# Side-chain replacements in a minibinder against a DeoR/GlpR regulator

The target is a DeoR/GlpR family DNA-binding transcriptional regulator of sugar metabolism from Actinomycetes.

Target sequence, possibly a single domain: MIPLERRRRILSVLEERGTARISELCELLDVSHMTVRRDIGALEELGRVASVPGGVSLPARLVLDQSHAVKEGIRQEEKTAIAQQAASMVGPGELVLLDAGTTTLALARALADRADLTFITNDLAIATYLSEHAASEELYLAAGKVDRANLSTEGAQTAAAIAEYNIDIAFLSTSSFDLRGLSVPTEAKKVVKRAIVENSTRTVLLTDSSKYGKVADLRAARLSELDAVITDSGLPEPARTAIAQQDVPLVLVDVPSPRSAASPSASPQTPTAKVQP

Starting binder: MSEKQLRFLFWAAKNYALRLYAAGEDLSRFDFSQYFQFVLSNGRHAVVTVEYDPDTNDVTVYVDDGDYIYVYTFNLDDDDDDYDYVVYRRDR

Here is the predicted structure of the unmutated complex.
């Protein structure tokens, strides 16, 4: 079977079944694991499939992003670990852009005690949090039309506001990315991502691994335009290798495994006497 | 490793060291090796270690990709954006 026919067959299996294990494809196609991985790699580079835990699937098409409220409650341990890693990369006295998102909100929390930083954001929750908690008095909110579901400003006014700044480091968030880059569902979101990339000395994507393999209609940035991607170790091994082969640095953070009922490990609880001010 | 990957790792380690230094932290007490799980194009992880010389305020970053060791030294009192490094073949 020639590679083109074999890849069409892989797509046909996924169209029928939704997902497939690598071992299942090896059996169906009577080929080695190496051959199947090579085919999946080629299809994934074209955005036709996505690596998932234990196998491969068709990419999920993102038409409408989840609300800020829903995203805030999802994958909090991953977001915290990613944010801690990102915070370690912020140098003294930098102008930091925090893109809209709940992962970048976790970073805002990790940076709140840094009195030496200047912040700019288009995220209303980040702006509110930093207004209430940041040691720094230097906070800018990029103006524009508010997307109430996402609690962010967007569109041409927001992009123009961002373009007024010489940003040292920007942290992007996304609801969808694959080997071809970040994608978004609307032009209003795209122009903001473009402005961030074009006006920042360094741009780092912060995303939990569940966002890999989701594709929206509009490509906002290629992975090669980013200075790094930081994600959790839930990213499947084939995706790690494929991303690392792009012109973008990839950093993984570990998240503790869910505890089983049979695990006797207790969280340490340090008794601390609270003293009055 | 690619030049872009090396420059990212050196930049990330430098920024972390500069942040701790500006905050008055004792850099000799920090272990940088646990902060970076960097994925190489062959799927393995690079090993990043950092040494601090308190007598000179020099910081040396070592990046080991399994075949080569890349070494970058900078001084905490001299904020230079130049990421010149030396390459050694990994031996033993």

All structures and binding outcomes here are computed predictions, not measurements.

## R19->Y + Y35->N + Q37->P + I69->V

In the R19->Y + Y35->N + Q37->P + I69->V variant, predicted recognition of the target is far poorer than in the starting design, which remains the parent. Binder P37 keeps the backbone hydrogen bond to target L252 but loses glutamine's bond to target D254, and binder S41 leaves target Q245. Proline may distort this loop, though its effect is not isolated.

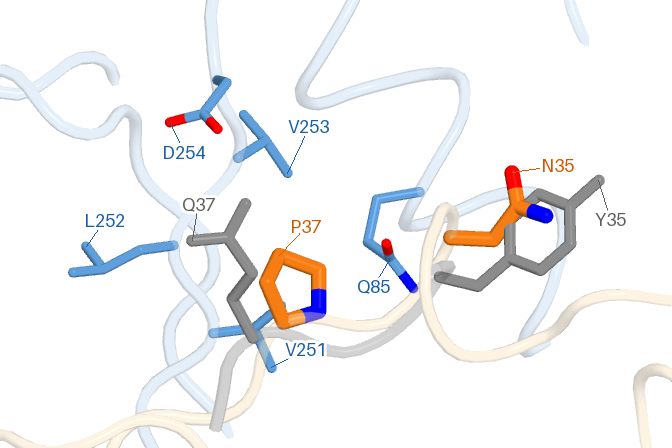
Q37->P and Y35->N, old side chains gray and new ones orange, with target Q85, L252 and D254 in blue. In every panel, a dashed line is a polar contact in that particular model; the description keeps to bonds found in a majority of the models.

## Y35->F + V39->F + S41->D + H45->I

The modelled interaction between the target and the Y35->F + V39->F + S41->D + H45->I variant suffers. Binder F39 lacks valine's contact with target A244, position 41 gives up target Q245, and the binder shifts. The ring may be too bulky for valine's place.

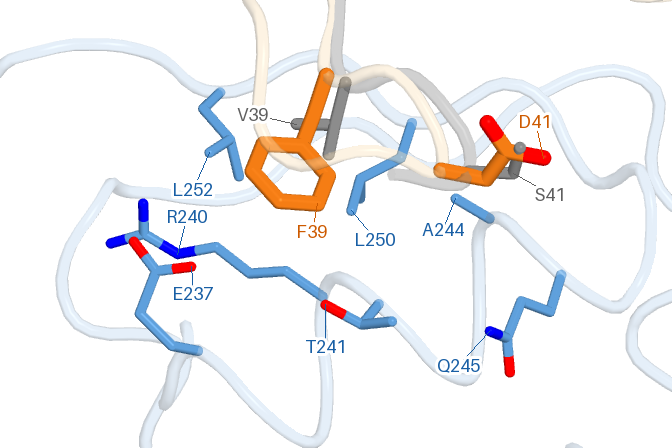
V39->F and S41->D with target R240, A244, Q245 and L250.

## N15->Q + Q37->E

Edited by N15->Q + Q37->E, the binder is expected to bind about as strongly, so the parent stays. Binder Q15 still bonds to the backbone of target M89 and adds a hydrogen bond to E94, while binder E37 puts a negative charge beside target D254. Gain and repulsion may cancel.

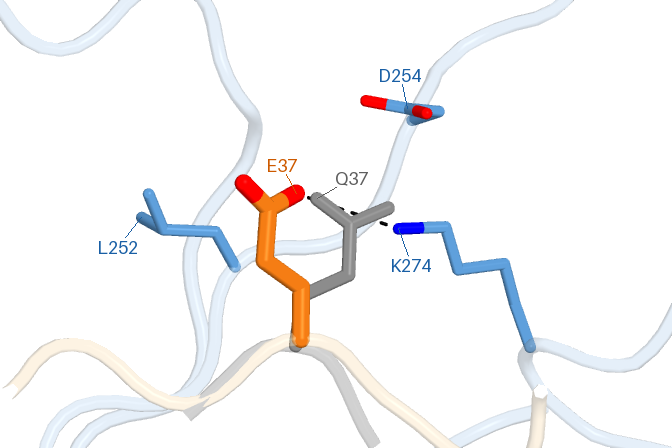
Q37->E with target L252, D254 and K274.

## K4->S + Y35->R

With K4->S + Y35->R, predicted recognition is poorer than in the parent. K4, on the binder's first helix, donates hydrogen bonds to the target backbone at S224, L226 and D247. Serine loses them all, presumably for lack of reach, and binder R35 only grazes the surface.

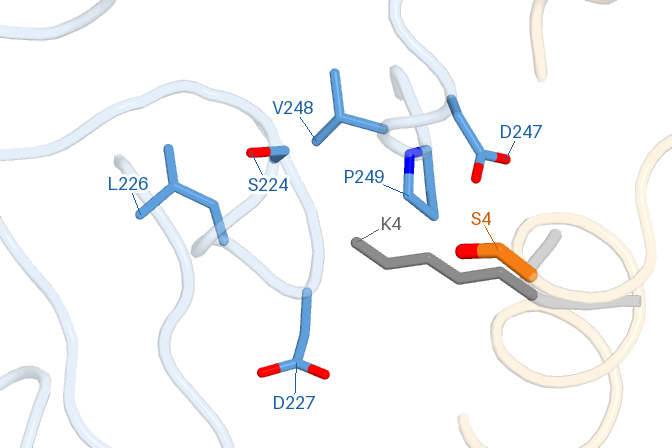
K4->S with target S224, L226 and D247.

## R19->W + L40->F

The computed interaction suffers badly with R19->W + L40->F. Tryptophan removes a like-charge pairing with target R114, but binder F40 finds no lasting contact, the binder moves, and its Q37 lets go of target L252 and D254. Losing that loop attachment probably outweighs any electrostatic relief.

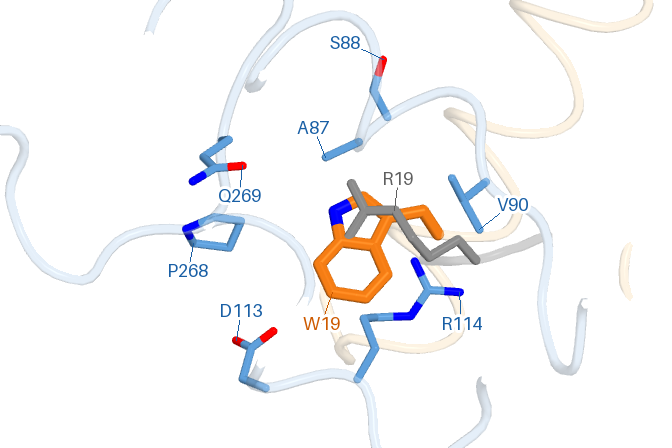
R19->W with target S88, V90 and R114.

## F38->N + S41->M

With F38->N + S41->M, the binder is predicted to bind less strongly. Its F38 ring lies against target P249 and L250. In the variant the loop slips, so that binder N38 takes over from Q37 in pairing with the backbone of target L252. A nonpolar side chain at 38 may help set the register.

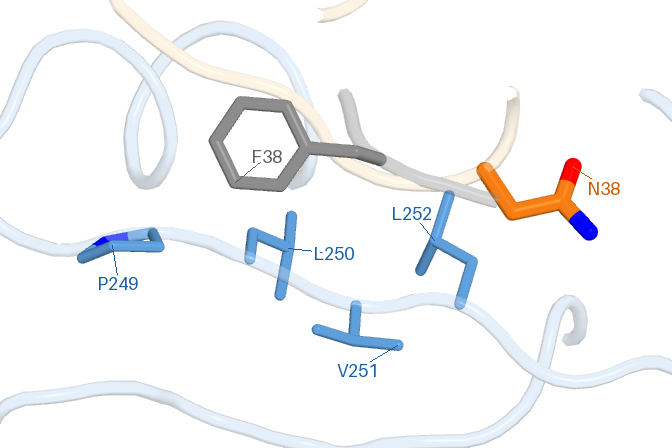
F38->N with target P249, L250, V251 and L252.

## N15->D + Y16->A + A22->Q + F36->M

In the N15->D + Y16->A + A22->Q + F36->M variant, predicted recognition is far poorer. The original residues meet target Q85, S88, M89, G91 and P92, and aspartate's side chain cannot donate a hydrogen bond as asparagine's does. The variant cannot be placed reliably, however, so there are no new contacts to interpret.

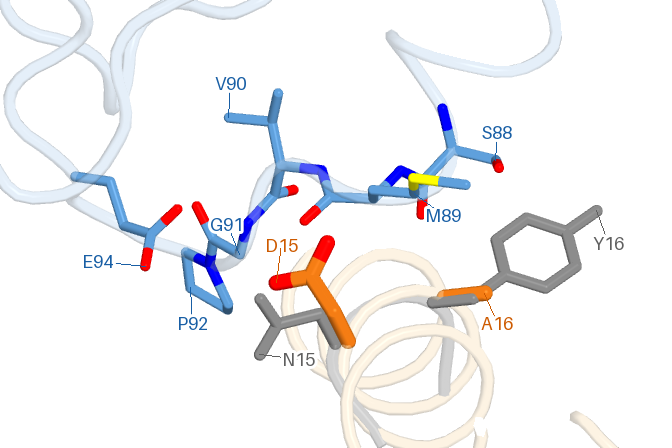
N15->D and Y16->A, overlaid on the parent's pose, with target S88, M89 and G91.

## K4->R + R19->W + F36->Y + V39->E

The modelled interaction suffers greatly with K4->R + R19->W + F36->Y + V39->E. Binder R4 preserves lysine's hydrogen bonds, but Y36 only brushes the target. Binder E39 loses target A244 and brings a carboxylate against target L250 and L252, a plausible cost, though not separable from the other replacements.

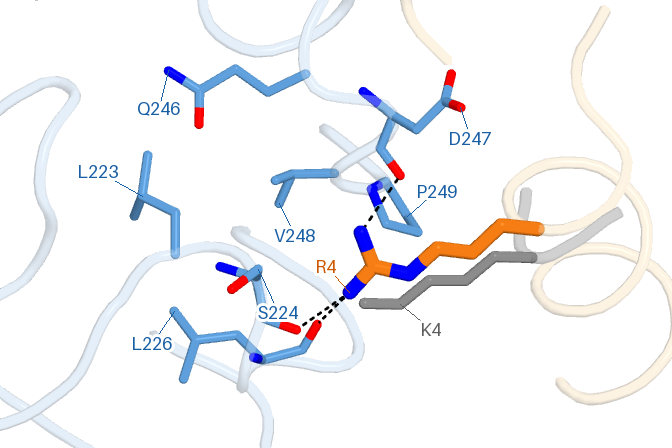
K4->R with target S224, L226 and D247.

## K4->R + Y35->N

Edited by K4->R + Y35->N, the binder is expected to bind more strongly, and this variant becomes the parent. Arginine bonds to the same target backbone positions as lysine, and binder N35 makes only glancing contacts. The benefit may be indirect, since binder Q5 now rests on target P249 and binder F38 on target V251. Both replacements appeared earlier in much poorer variants, so the accompanying changes matter.

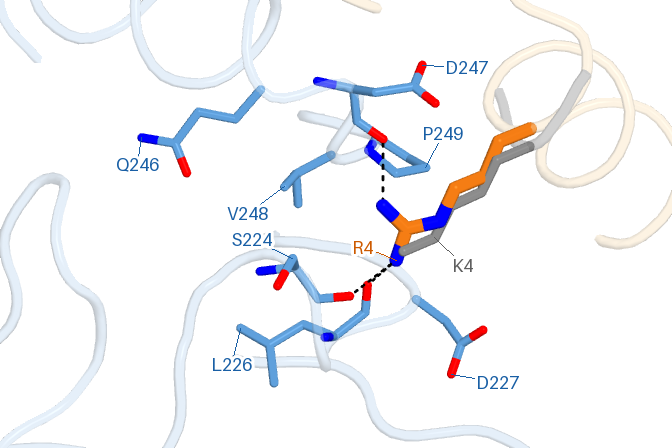
K4->R with target S224, L226, D247 and P249.

## K14->R + F36->Y + Q37->R + F38->L

In the K14->R + F36->Y + Q37->R + F38->L variant, predicted recognition improves over the parent, and all four replacements carry forward. Binder R37 forms a salt bridge with target D254, despite lying near target R240, and binder Y36 adds a hydrogen bond to target S88. These polar contacts are the likeliest explanation, as binder L38 simply retains target P249 and binder R14 has no persistent contact.

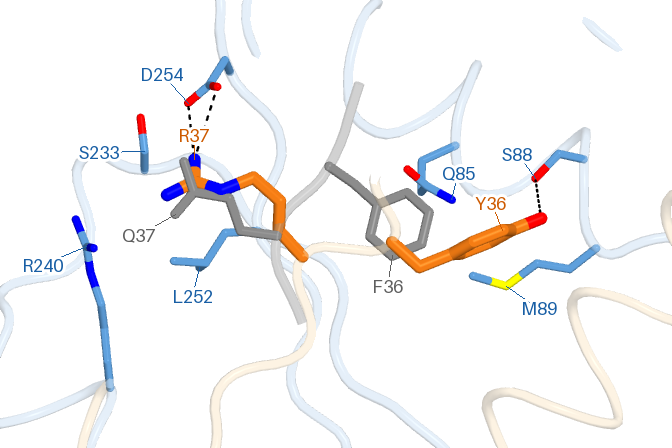
Q37->R and F36->Y with target Q85, S88, R240 and D254.

## A12->V + Y36->S + R37->Y + L38->A

The computed interaction suffers severely with A12->V + Y36->S + R37->Y + L38->A. The binder shifts, and its loop loses the hydrogen bond, salt bridge and packing made with target S88, D254 and P249, respectively. Closer contact between binder V12 and target M89 apparently cannot compensate.

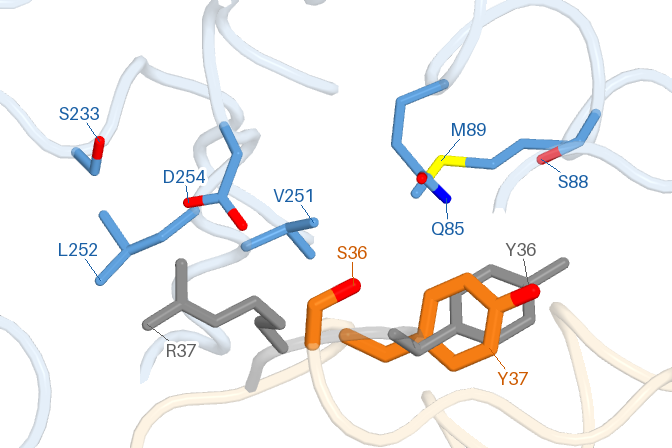
R37->Y and Y36->S with target Q85, S88, L252 and D254.

## W11->D + N35->T

With W11->D + N35->T, the binder is predicted to bind far less strongly. Its W11 spreads across target M89, I169 and R202, whereas the small, charged aspartate holds none of them. Binder position 35 is peripheral before and after, so losing the indole is the likely cause.

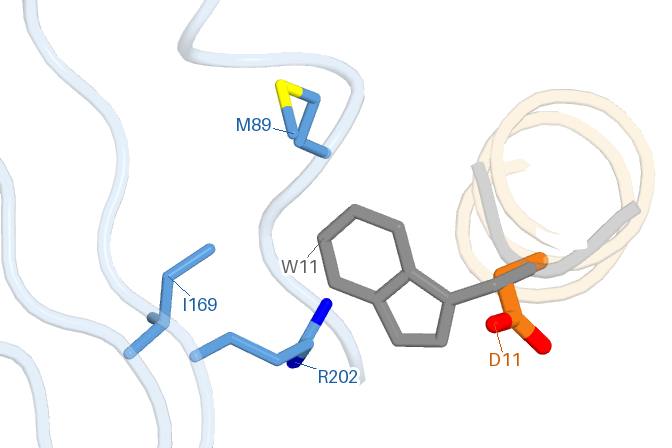
W11->D with target M89, I169 and R202.

## Q5->E + R37->K

In the Q5->E + R37->K variant, predicted recognition is poorer. Lysine keeps the salt bridge to target D254, but binder E5 nearly leaves target P249, and binder S2, V39 and S41 lose contacts with target D247, A244 and Q245. Either replacement could be behind this scattered loosening.

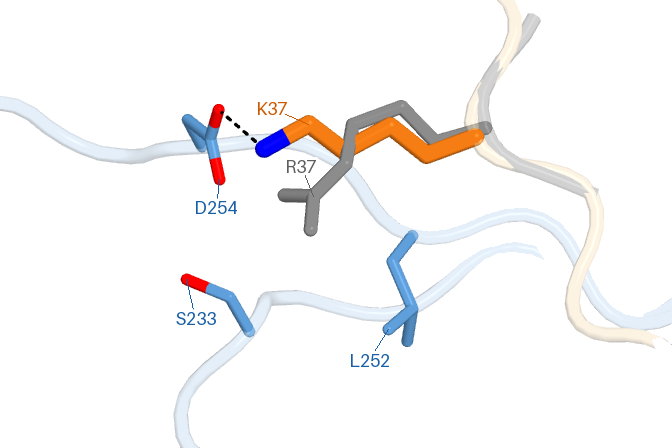
R37->K with target S233, L252 and D254.

## A12->K + L18->I + A22->R + S41->N

The modelled interaction suffers heavily with A12->K + L18->I + A22->R + S41->N. Binder K12 gains hydrogen bonds to target Q85 and S88, and the other replacements keep their partners. Yet the binder moves, its R4, Q5 and N15 losing target S224, P249 and G91, respectively. Long side chains in place of the alanines may displace the helix.

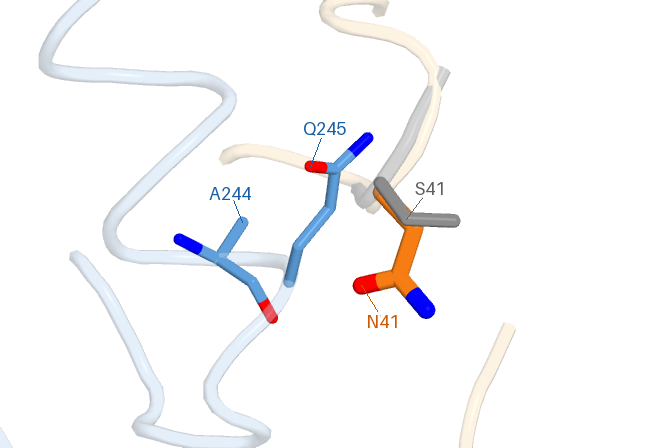
S41->N with target A244 and Q245.

## R37->Y + L38->P

Edited by R37->Y + L38->P, the binder is expected to bind much less strongly. Tyrosine lies against target D254 without a salt bridge, proline gives up target P249, and binder Y36 loses its bond to target S88. Both variants carrying Y37 fare badly, but both also remove binder L38, so lost charge and lost packing cannot be told apart.

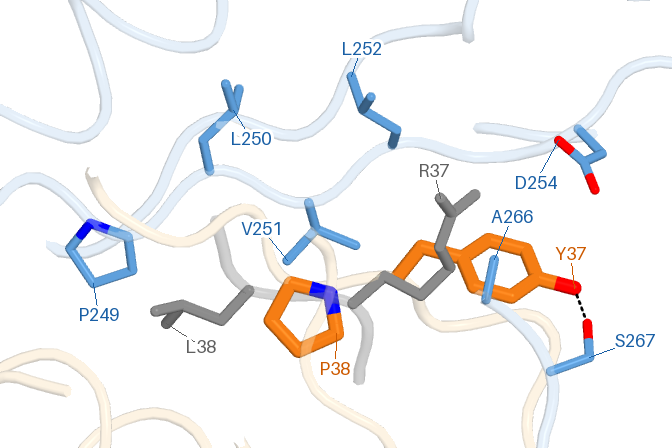
R37->Y and L38->P with target P249, L250, L252 and D254.

## Y16->N + H45->F

In the Y16->N + H45->F variant, predicted recognition improves over the parent, and both replacements are kept. Binder N16 adds a main-chain hydrogen bond with target S88, while binder F45 settles against target L252, which histidine only skimmed. Either gain may outweigh the lost hydrogen bond between binder S41 and target Q245.

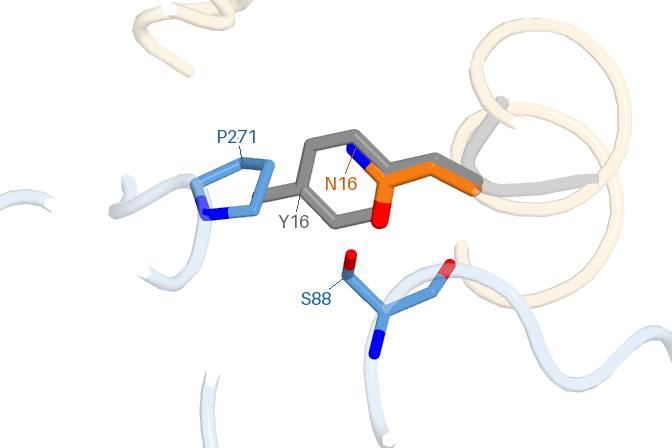
Y16->N with target S88 and P271.

## The resulting design

The best design carries K4->R + K14->R + Y16->N + Y35->N + F36->Y + Q37->R + F38->L + H45->F. It is predicted to bind far better than the start, with a confidently modelled interface.

Final binder: MSERQLRFLFWAARNNALRLYAAGEDLSRFDFSQNYRLVLSNGRFAVVTVEYDPDTNDVTVYVDDGDYIYVYTFNLDDDDDDYDYVVYRRDR

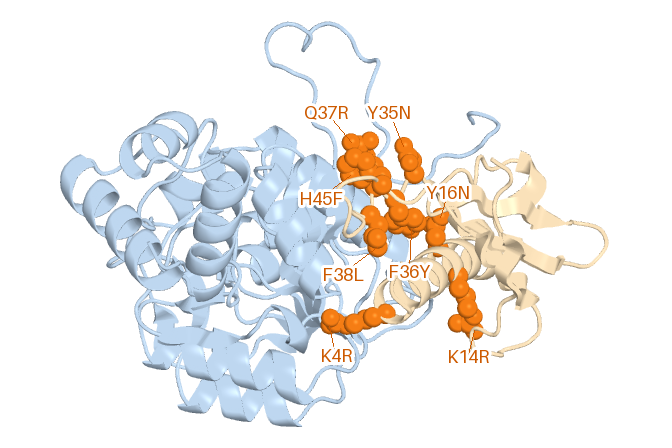
The final complex, target pale blue and binder pale orange, with side chains that differ from the start as orange spheres.

## What this target wants

The predictions favor a binder that grips with both its first helix and a loop. On the helix, they favor a long, basic hydrogen-bond donor at 4 for the target backbone at S224, L226 and D247, and a large aromatic at 11 over target M89, I169 and R202. Amides suit binder positions 15 and 16, beside target M89 and S88. Binder F8 also covers a nonpolar patch, but was never varied.

The loop pairs its backbone with target L250 and L252. Here the favored combination is tyrosine at 36 for target S88, arginine at 37 for target D254, leucine or phenylalanine at 38 for target P249, compact valine at 39, and phenylalanine at 45 for target L252.

The predictions disfavor shortening binder residues 4 or 11, enlarging A12 or A22, aromatics at 19, proline at 37 or 38, and bulk or charge at 39. Every variant combines replacements, so these preferences for single positions remain inferences.